# Interface mutations in a nanobody designed against a bacterial four-helix bundle protein

Target, a bacterial four-helix bundle protein: MGTKSFKDLIVWQKAKQLAVLIYKLTESFPKSELYGLTNQMRRAAISISSNIAESYHRFHKKEKQQMLAIAFGSGSELESQIEIAKVLFPGDNFSEAEKLLQEVQKILNNFLTKS

Starting nanobody (VHH): EVQLVESGGGVVQPGGSLRLSCAASGFTISSYDMSWVRQAPGKGPEWVSSILSNVDLTLYADSVKGRFTISRDNSKNTLYLQMNSLRPEDTALYYCARDPGGHLFFGRADGFDHSSQGTLVTVSS

Structure prediction before any mutation:
């Protein structure tokens, strides 16, 4: 049987991949953004995977839903930040990050709308 | 009563294609997350693919990604698995399964409330 860990969740695996990709993409941002857009995007990306992982061990459905709603909100935040980054850094390719984010958001939405 | 009846299995050469069907009765297939699971001889069950009910998203095991396509036809209440570029290691009993929902556990080969009996797919020369 499969291991019972948040690491077995496909949604967590995709959120982890997304966070790593955001770190790689923001490496090319100007140093002036280190405490601005770079920091904000990295924090939003980490928040998605962290809240998914934390929700996994919650006993009560309401707590689980609240944490996953936070993950979904962080995903919306990151989506907005990517749109800004596309304008500021048009030479960078965000399409893989956008695809991963969309998949994560769809999985979260599927759970949250079924409550 | 909920029933899932699959068809389309058989013997095929490596590189070939098969399309599996899973006809549902007793429930509306579009209201549930649905999955395909396979079990190779002498092995435990392995999740293959899922199609989500509330969003437009399909999910695949890494071993089949790019080769298999899950879909459904709501007018026929039927789930499909299109299998292309088949390999000997795809040989298994394939069954469809209904997910009761309320969780994030995609990629598991268990936790389903109803499953079909299975159809054998053999990939060999």
């Amino acid at each position: 049987m499969g291991t019972k860990s948040f690491k077995d969740l496909i949604v967590w695996q995709k959120a982890k991949q997304l966070a790593v990709l955001i770190y790689k993409l923001t490496e090319s941002f100007p140093k002036s953004e280190l405490y601005g857009l770079t920091n904000q995007m990295r924090r939003a990306a980490i928040s998605i995977s962290s809240n998914i992982a934390e929700s996994y061990h919650r006993f009560h459905k309401k707590e689980k839903q609240q944490m996953l709603a936070i993950a979904f909100g962080s995903g919306s935040e990151l989506e907005s930040q990517i749109e800004i980054a596309k304008v500021l850094f048009p030479g960078d390719n965000f399409s893989e990050a956008e695809k991963l984010l969309q998949e994560v958001q769809k999985i979260l939405n599927n759970f949250l709308t079924k409550s | 009563e909920v029933q899932l009846v699959e068809s389309g299995g058989g013997v095929v050469q490596p590189g070939g294609s098969l399309r599996l069907s899973c006809a549902a009765s007793g429930f509306t297939i579009s209201s549930y997350d649905m999955s395909w699971v396979r079990q190779a001889p002498g092995k435990g069950p392995e999740w293959v693919s899922s199609i989500l009910s509330n969003v437009d998203l399909t999910l695949y095991a890494d071993s089949v990604k790019g080769r298999f396509t899950i879909s459904r036809d709501n007018s026929k209440n039927t789930l499909y698995l299109q299998m292309n570029s088949l390999r000997p290691e795809d040989t298994a009993l394939y069954y469809c399964a209904r997910d009761p929902g309320g969780h994030l556990f995609f990629g598991r080969a268990d936790g389903f409330d109803h499953s079909s009996q299975g159809t054998l797919v053999t990939v060999s020369s």

The site is mostly helical. The binder's second hypervariable loop (CDR2) lies against target Lys106, Ile107 and Asn110, with hydrogen bonds extending to Thr113 and Lys114. Its third loop (CDR3) reaches a hydrophobic surface that includes target Leu9, Tyr56, Leu68 and Phe111. Numbering is sequential along each chain and follows no antibody scheme.

All structures and effects described here are computational predictions, not measurements. Each variant is made from, and compared with, the best design so far, called the baseline.

## CDR3 and the surface around target Phe111

The variant with tryptophan in place of binder Leu104 and alanine in place of Gly107 is predicted to bind far worse. In the baseline, Leu104 rests against target Leu68 and Phe111, and Gly107 grazes target Ile10. The variant cannot be placed reliably on the target. Added bulk at either position may disturb the fit, and neither mutation is kept.

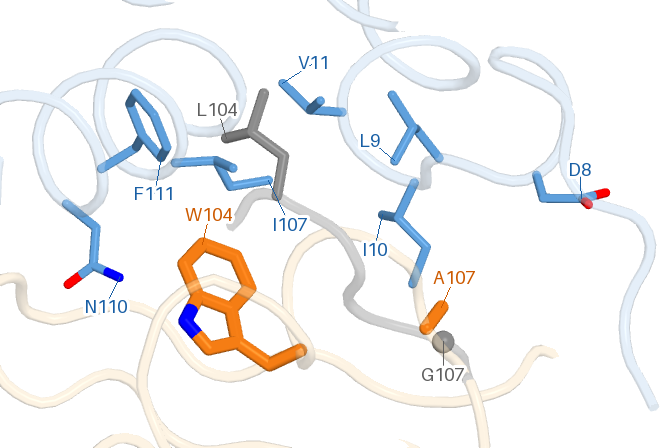
Trp104 and Ala107 overlaid on the baseline pose near target Ile10, Val11 and Phe111, with old side chains gray, new ones orange and target residues blue. The close-ups each come from a single predicted structure, whose polar contacts are dashed; some don't hold up in repeat predictions, and the text doesn't count them.

With glycine in place of binder His103 and isoleucine in place of Phe106, modelled binding outperforms the baseline. His103 only brushes target Phe111, so little packing is sacrificed. Position 106 trades packing on target Ile107 for packing and a backbone-to-backbone hydrogen bond with Ile10, while binder Gly102 gains backbone hydrogen bonds to target Asn110 and Phe111. Glycine's flexibility and the smaller isoleucine may together let the loop settle closer. Both mutations enter the baseline.

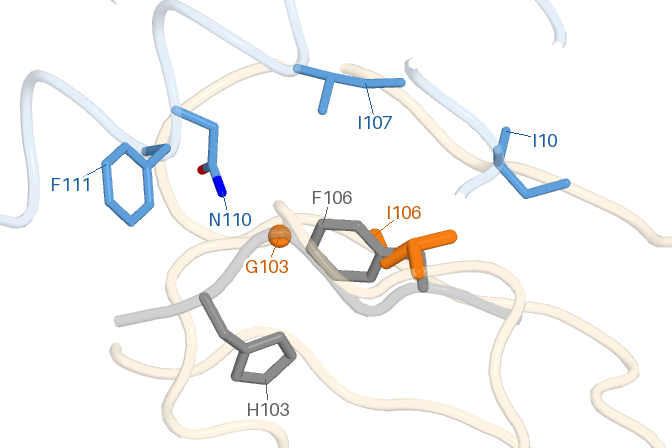
Gly103 and Ile106 with target Ile10, Ile107, Asn110 and Phe111.

Predicted binding with glycine in place of binder Asn54 and arginine in place of Gly102 worsens sharply. Baseline Asn54 packs against target Asn110 and Lys114 and hydrogen-bonds to Thr113, while the Gly102 backbone bonds directly to the target. No dependable pose emerges, perhaps because one mutation removes a useful side chain and the other crowds a close approach. The baseline stands.

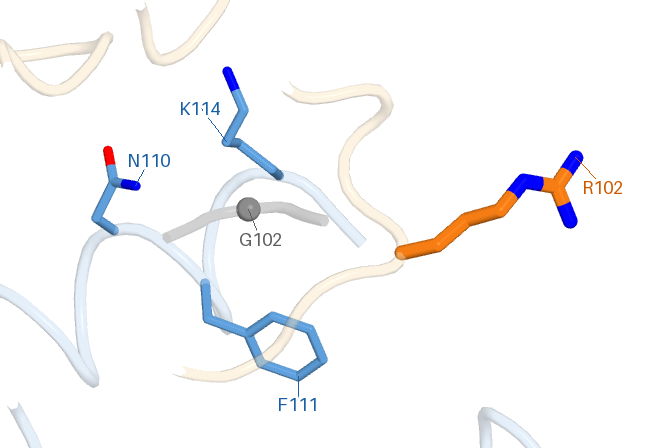
Arg102 overlaid on the baseline pose beside target Asn110, Phe111 and Lys114.

## CDR2, its flank and the target lysines

Relative to the baseline, tyrosine in place of binder Leu59 makes the computed interaction weaker. Leucine contacts target Ile107, whereas tyrosine reaches Ile10 and Glu103 and hydrogen-bonds to the latter. Meanwhile, binder Leu52 loses its packing on target Ile107 and Asn110, and binder Asp33 loses its hydrogen bond to that asparagine. The new contacts apparently fail to repay these losses, and leucine stays.

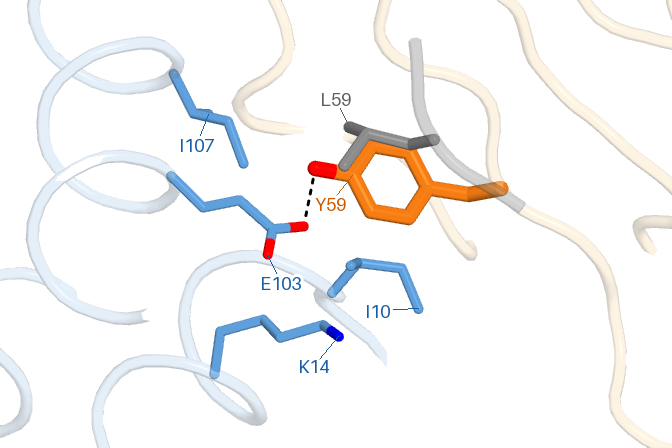
Tyr59 with target Ile10, Lys14, Glu103 and Ile107.

With alanine in place of binder Ser53 and isoleucine in place of Val55, the expected hold on the target is far looser. Alanine lacks the hydroxyl available for bonding to target Lys114, and isoleucine enlarges a side chain already seated against target Lys106, Asn109 and Asn110. The complex is too uncertain to show which matters more, and both are discarded.

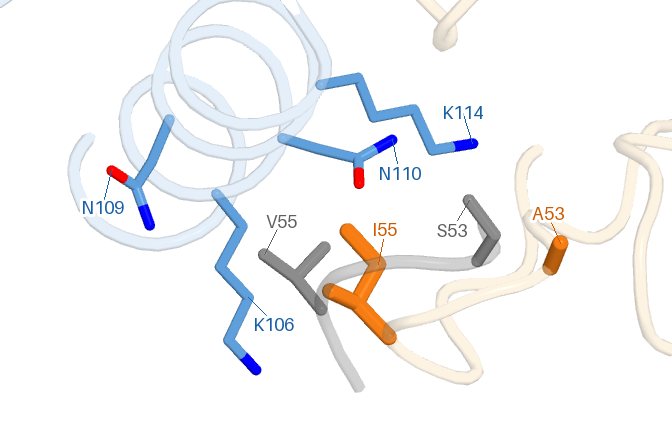
Ala53 and Ile55 with target Lys106, Asn109, Asn110 and Lys114.

Glutamate in place of binder Asp110 is predicted to be roughly affinity-neutral. Aspartate forms a salt bridge with target Lys4, while the longer glutamate finds no lasting partner. This suggests that the bridge contributes little. The baseline keeps aspartate.

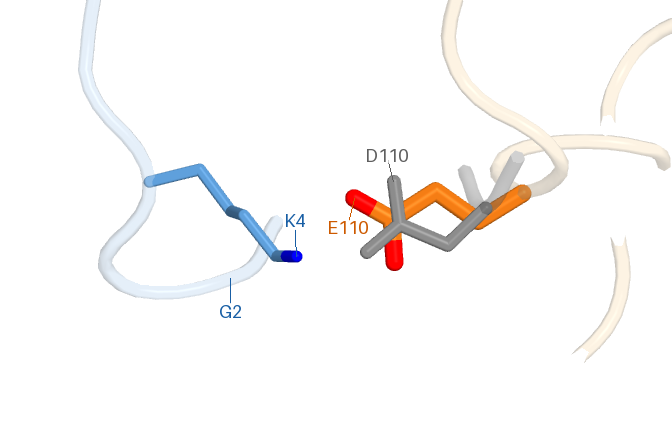
Glu110 with target Gly2 and Lys4.

The variant with asparagine in place of binder Ser53 and tryptophan in place of Asp110 is computed to bind far worse. Asn53 still hydrogen-bonds to target Lys114, and Trp110 lies against target Lys4 without a salt bridge. However, binder Asn54 and Val55 lose packing on target Asn110 and Asn109, respectively, so a larger residue at 53 may displace its neighbours. Neither mutation is adopted.

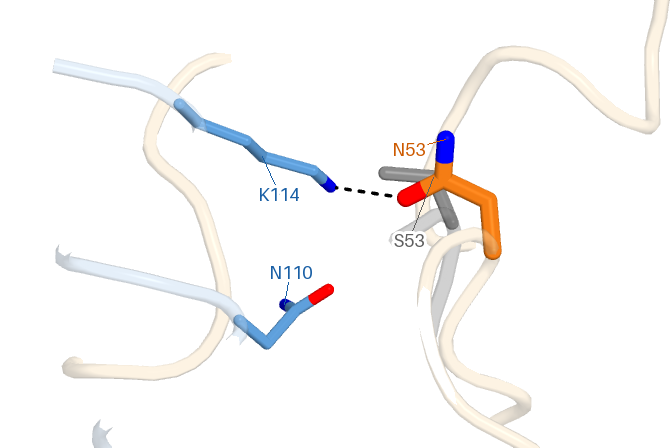
Asn53 with target Asn110 and Lys114.

## Nonpolar contacts of both loops

With aspartate in place of binder Leu57 and phenylalanine in place of Leu104, predicted binding falls far short of the baseline. Leu57 normally covers target Glu103, Lys106 and Ile107, where a carboxylate could be partly buried near a like charge. Phenylalanine, like tryptophan, may be too bulky beside target Leu68 and Phe111. Without a trustworthy pose, both explanations remain tentative, and the pair is dropped.

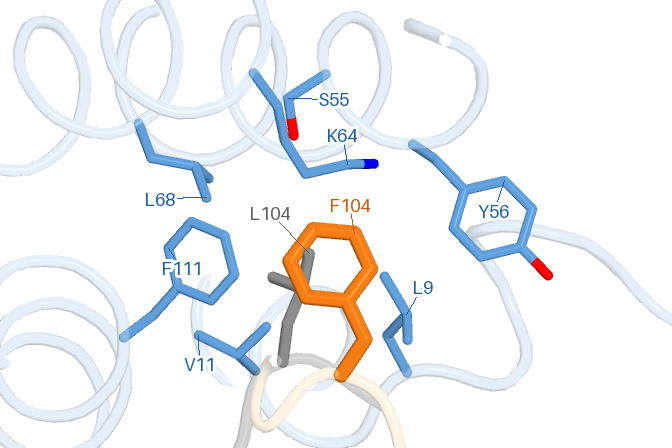
Phe104 with target Val11, Tyr56, Leu68 and Phe111.

Modelled binding with alanine in place of binder Pro100 and isoleucine in place of Leu104 improves. Ile104 keeps the contacts with target Leu68 and Phe111 and adds Val11, although binder Gly102 loses its backbone bond to Phe111. Position 100 has no persistent target contact before or after. The gain could reflect isoleucine's shape, release of proline's backbone constraint, or both. Both mutations are carried forward.

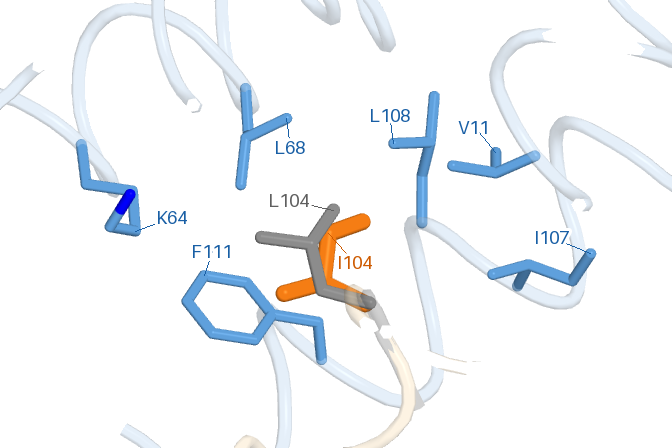
Ile104 with target Val11, Leu68, Leu108 and Phe111.

Compared with this baseline, proline in place of binder Val55 makes the predicted interaction weaker. Valine's packing on target Lys106 and Asn110 disappears. Binder Asn54 also loses its packing on Asn110 and its bond to target Thr113, and binder Asp56 loses its backbone bond to Lys106. Proline's ring probably reshapes the turn, and valine is retained.

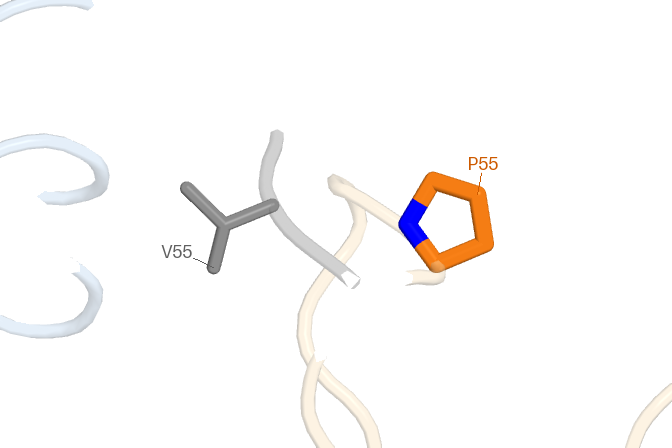
Pro55, with the baseline binder overlaid on the variant's pose.

With glutamine in place of binder Phe105 and leucine in place of Ile106, the modelled hold is looser. The phenyl ring lies against target Leu9 and Tyr56, which glutamine only skims. Leu106 preserves the backbone bond with target Ile10 but not the packing. A new salt bridge from binder Arg108 to target Asp8 seems unable to offset the lost nonpolar contact, and the baseline is unchanged.

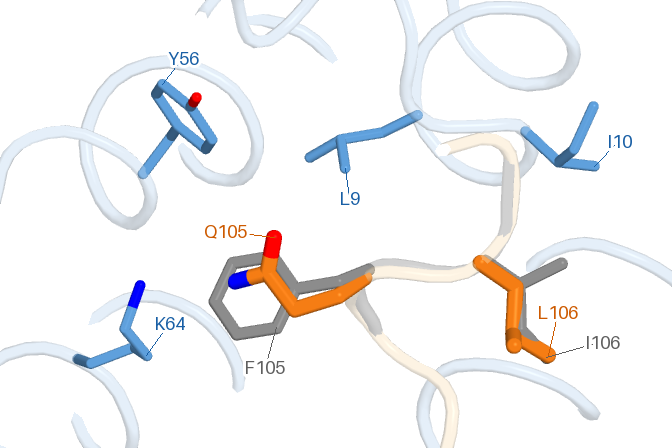
Gln105 and Leu106 with target Leu9, Ile10, Tyr56 and Lys64.

Phenylalanine in place of binder Gly101 is predicted to be affinity-enhancing. Either residue makes only glancing contact with target Phe111, and binder Ile104 loses its packing on target Val11, so the contacts do not explain the gain. Phe101 joins the baseline.

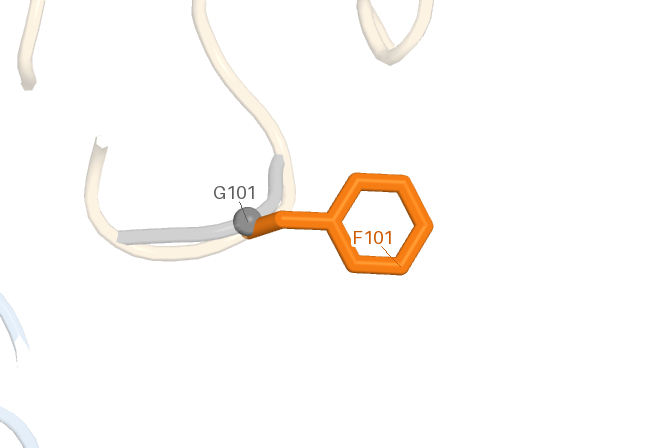
Phenylalanine in place of binder Gly101.

## CDR2 against target Lys106, Ile107 and Asn110

The variant with serine in place of binder Leu52 is expected to bind far worse. Leucine sits against target Ile107 and Asn110, a surface that the short, polar serine probably cannot cover. No reliable complex is obtained, and leucine remains.

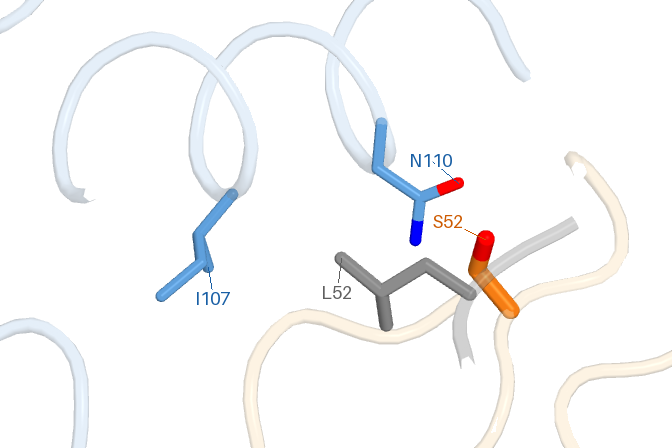
Ser52 with target Ile107 and Asn110.

With glutamine in place of binder Leu52, computed binding also greatly underperforms the baseline. The pose is again uncertain. Glutamine restores much of leucine's size, which suggests that the contact with target Ile107 also depends on hydrophobicity or branched shape. The mutation is set aside.

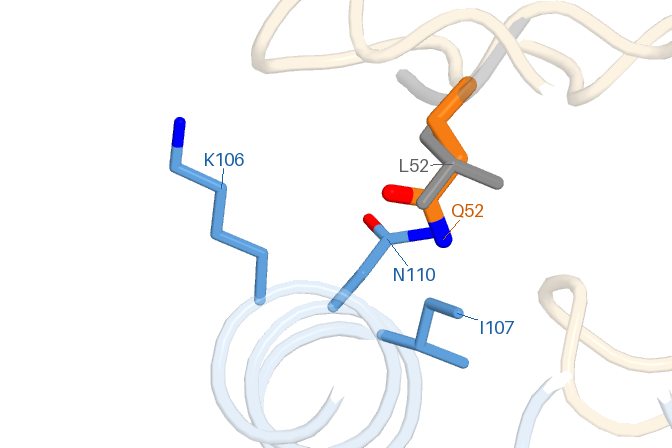
Gln52 with target Lys106, Ile107 and Asn110.

Predicted binding with serine in place of binder Asp56 holds about level. Both residues hydrogen-bond to target Lys106 through their backbone, which plausibly makes the carboxylate dispensable. The baseline retains aspartate.

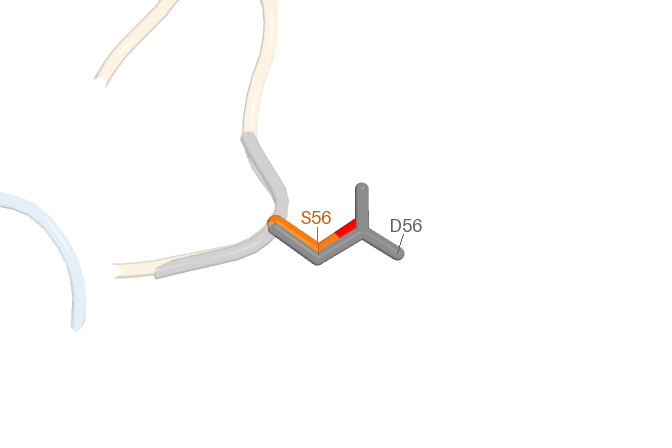
Serine in place of binder Asp56.

Relative to the baseline, serine in place of binder Val55 and histidine in place of Leu57 make the modelled interaction weaker. Ser55 gives up valine's packing on target Lys106, Asn109 and Asn110, while His57 keeps Lys106 but loses Glu103 and Ile107. The backbone bond from binder Asp56 and the salt bridge from binder Asp110 also disappear. Poorer nonpolar coverage of the helix is a likely cause, and neither mutation is kept.

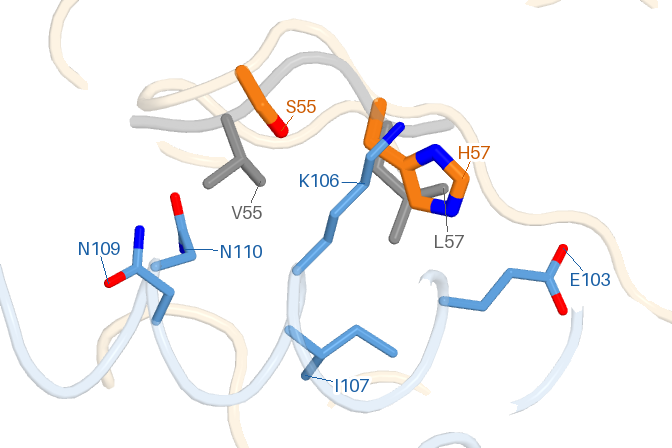
Ser55 and His57 with target Glu103, Lys106, Ile107, Asn109 and Asn110.

## CDR3 against target Ile10 and Leu68

With valine in place of binder Ile104 and phenylalanine in place of Ile106, the predicted hold is far looser. Val104 still reaches target Leu68 and Phe111. Phe106 keeps the backbone bond with target Ile10 but no longer packs against it, and the salt bridge to target Lys4 is lost. Poorer fit at Ile10 may contribute, though these changes hardly explain so large a drop. Both isoleucines stay.

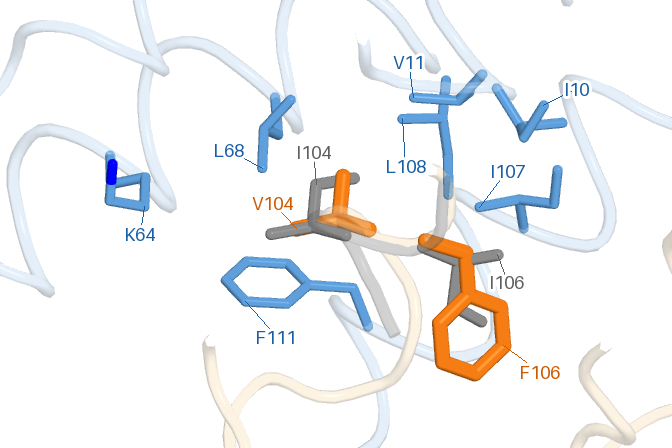
Val104 and Phe106 with target Ile10, Val11, Leu68 and Phe111.

## The interface as a whole

The best design overall carries Ala100, Phe101, Gly103, Ile104 and Ile106, all in CDR3. It has a confidently modelled interface and is predicted to bind far better than the starting nanobody.

Final sequence: EVQLVESGGGVVQPGGSLRLSCAASGFTISSYDMSWVRQAPGKGPEWVSSILSNVDLTLYADSVKGRFTISRDNSKNTLYLQMNSLRPEDTALYYCARDAFGGIFIGRADGFDHSSQGTLVTVSS

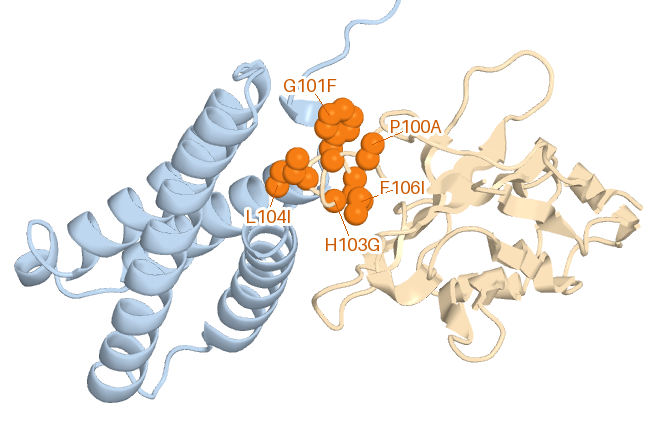
The final complex, with the target pale blue, the binder pale orange and side chains that differ from the start as orange spheres.

The predictions favor aliphatic binder residues along the target helix bearing Lys106, Ile107 and Asn110: leucine at 52, 57 and 59, and valine at 55. The evidence is most direct at 52, where each polar replacement alone is very costly. Beside this patch, compact polar residues at binder Asp33, Ser53 and Asn54 bond to target Asn110, Thr113 and Lys114, although Asp33 is untested.

In CDR3, the favored arrangement has glycines at 102 and 103, isoleucine at 104 against target Leu68 and Phe111, phenylalanine at 105 against target Leu9 and Tyr56, and isoleucine at 106 against target Ile10. These preferences, like that for Ala100, rest on paired mutations. Only Phe101 is shown to help on its own.

Binder positions 56 and 110 tolerate serine and glutamate, respectively. The predictions argue against polar residues at the nonpolar contacts, proline at 55 and tyrosine at 59. More tentatively, they also disfavor aromatic residues at 104 and changes at 53, 54 or 102.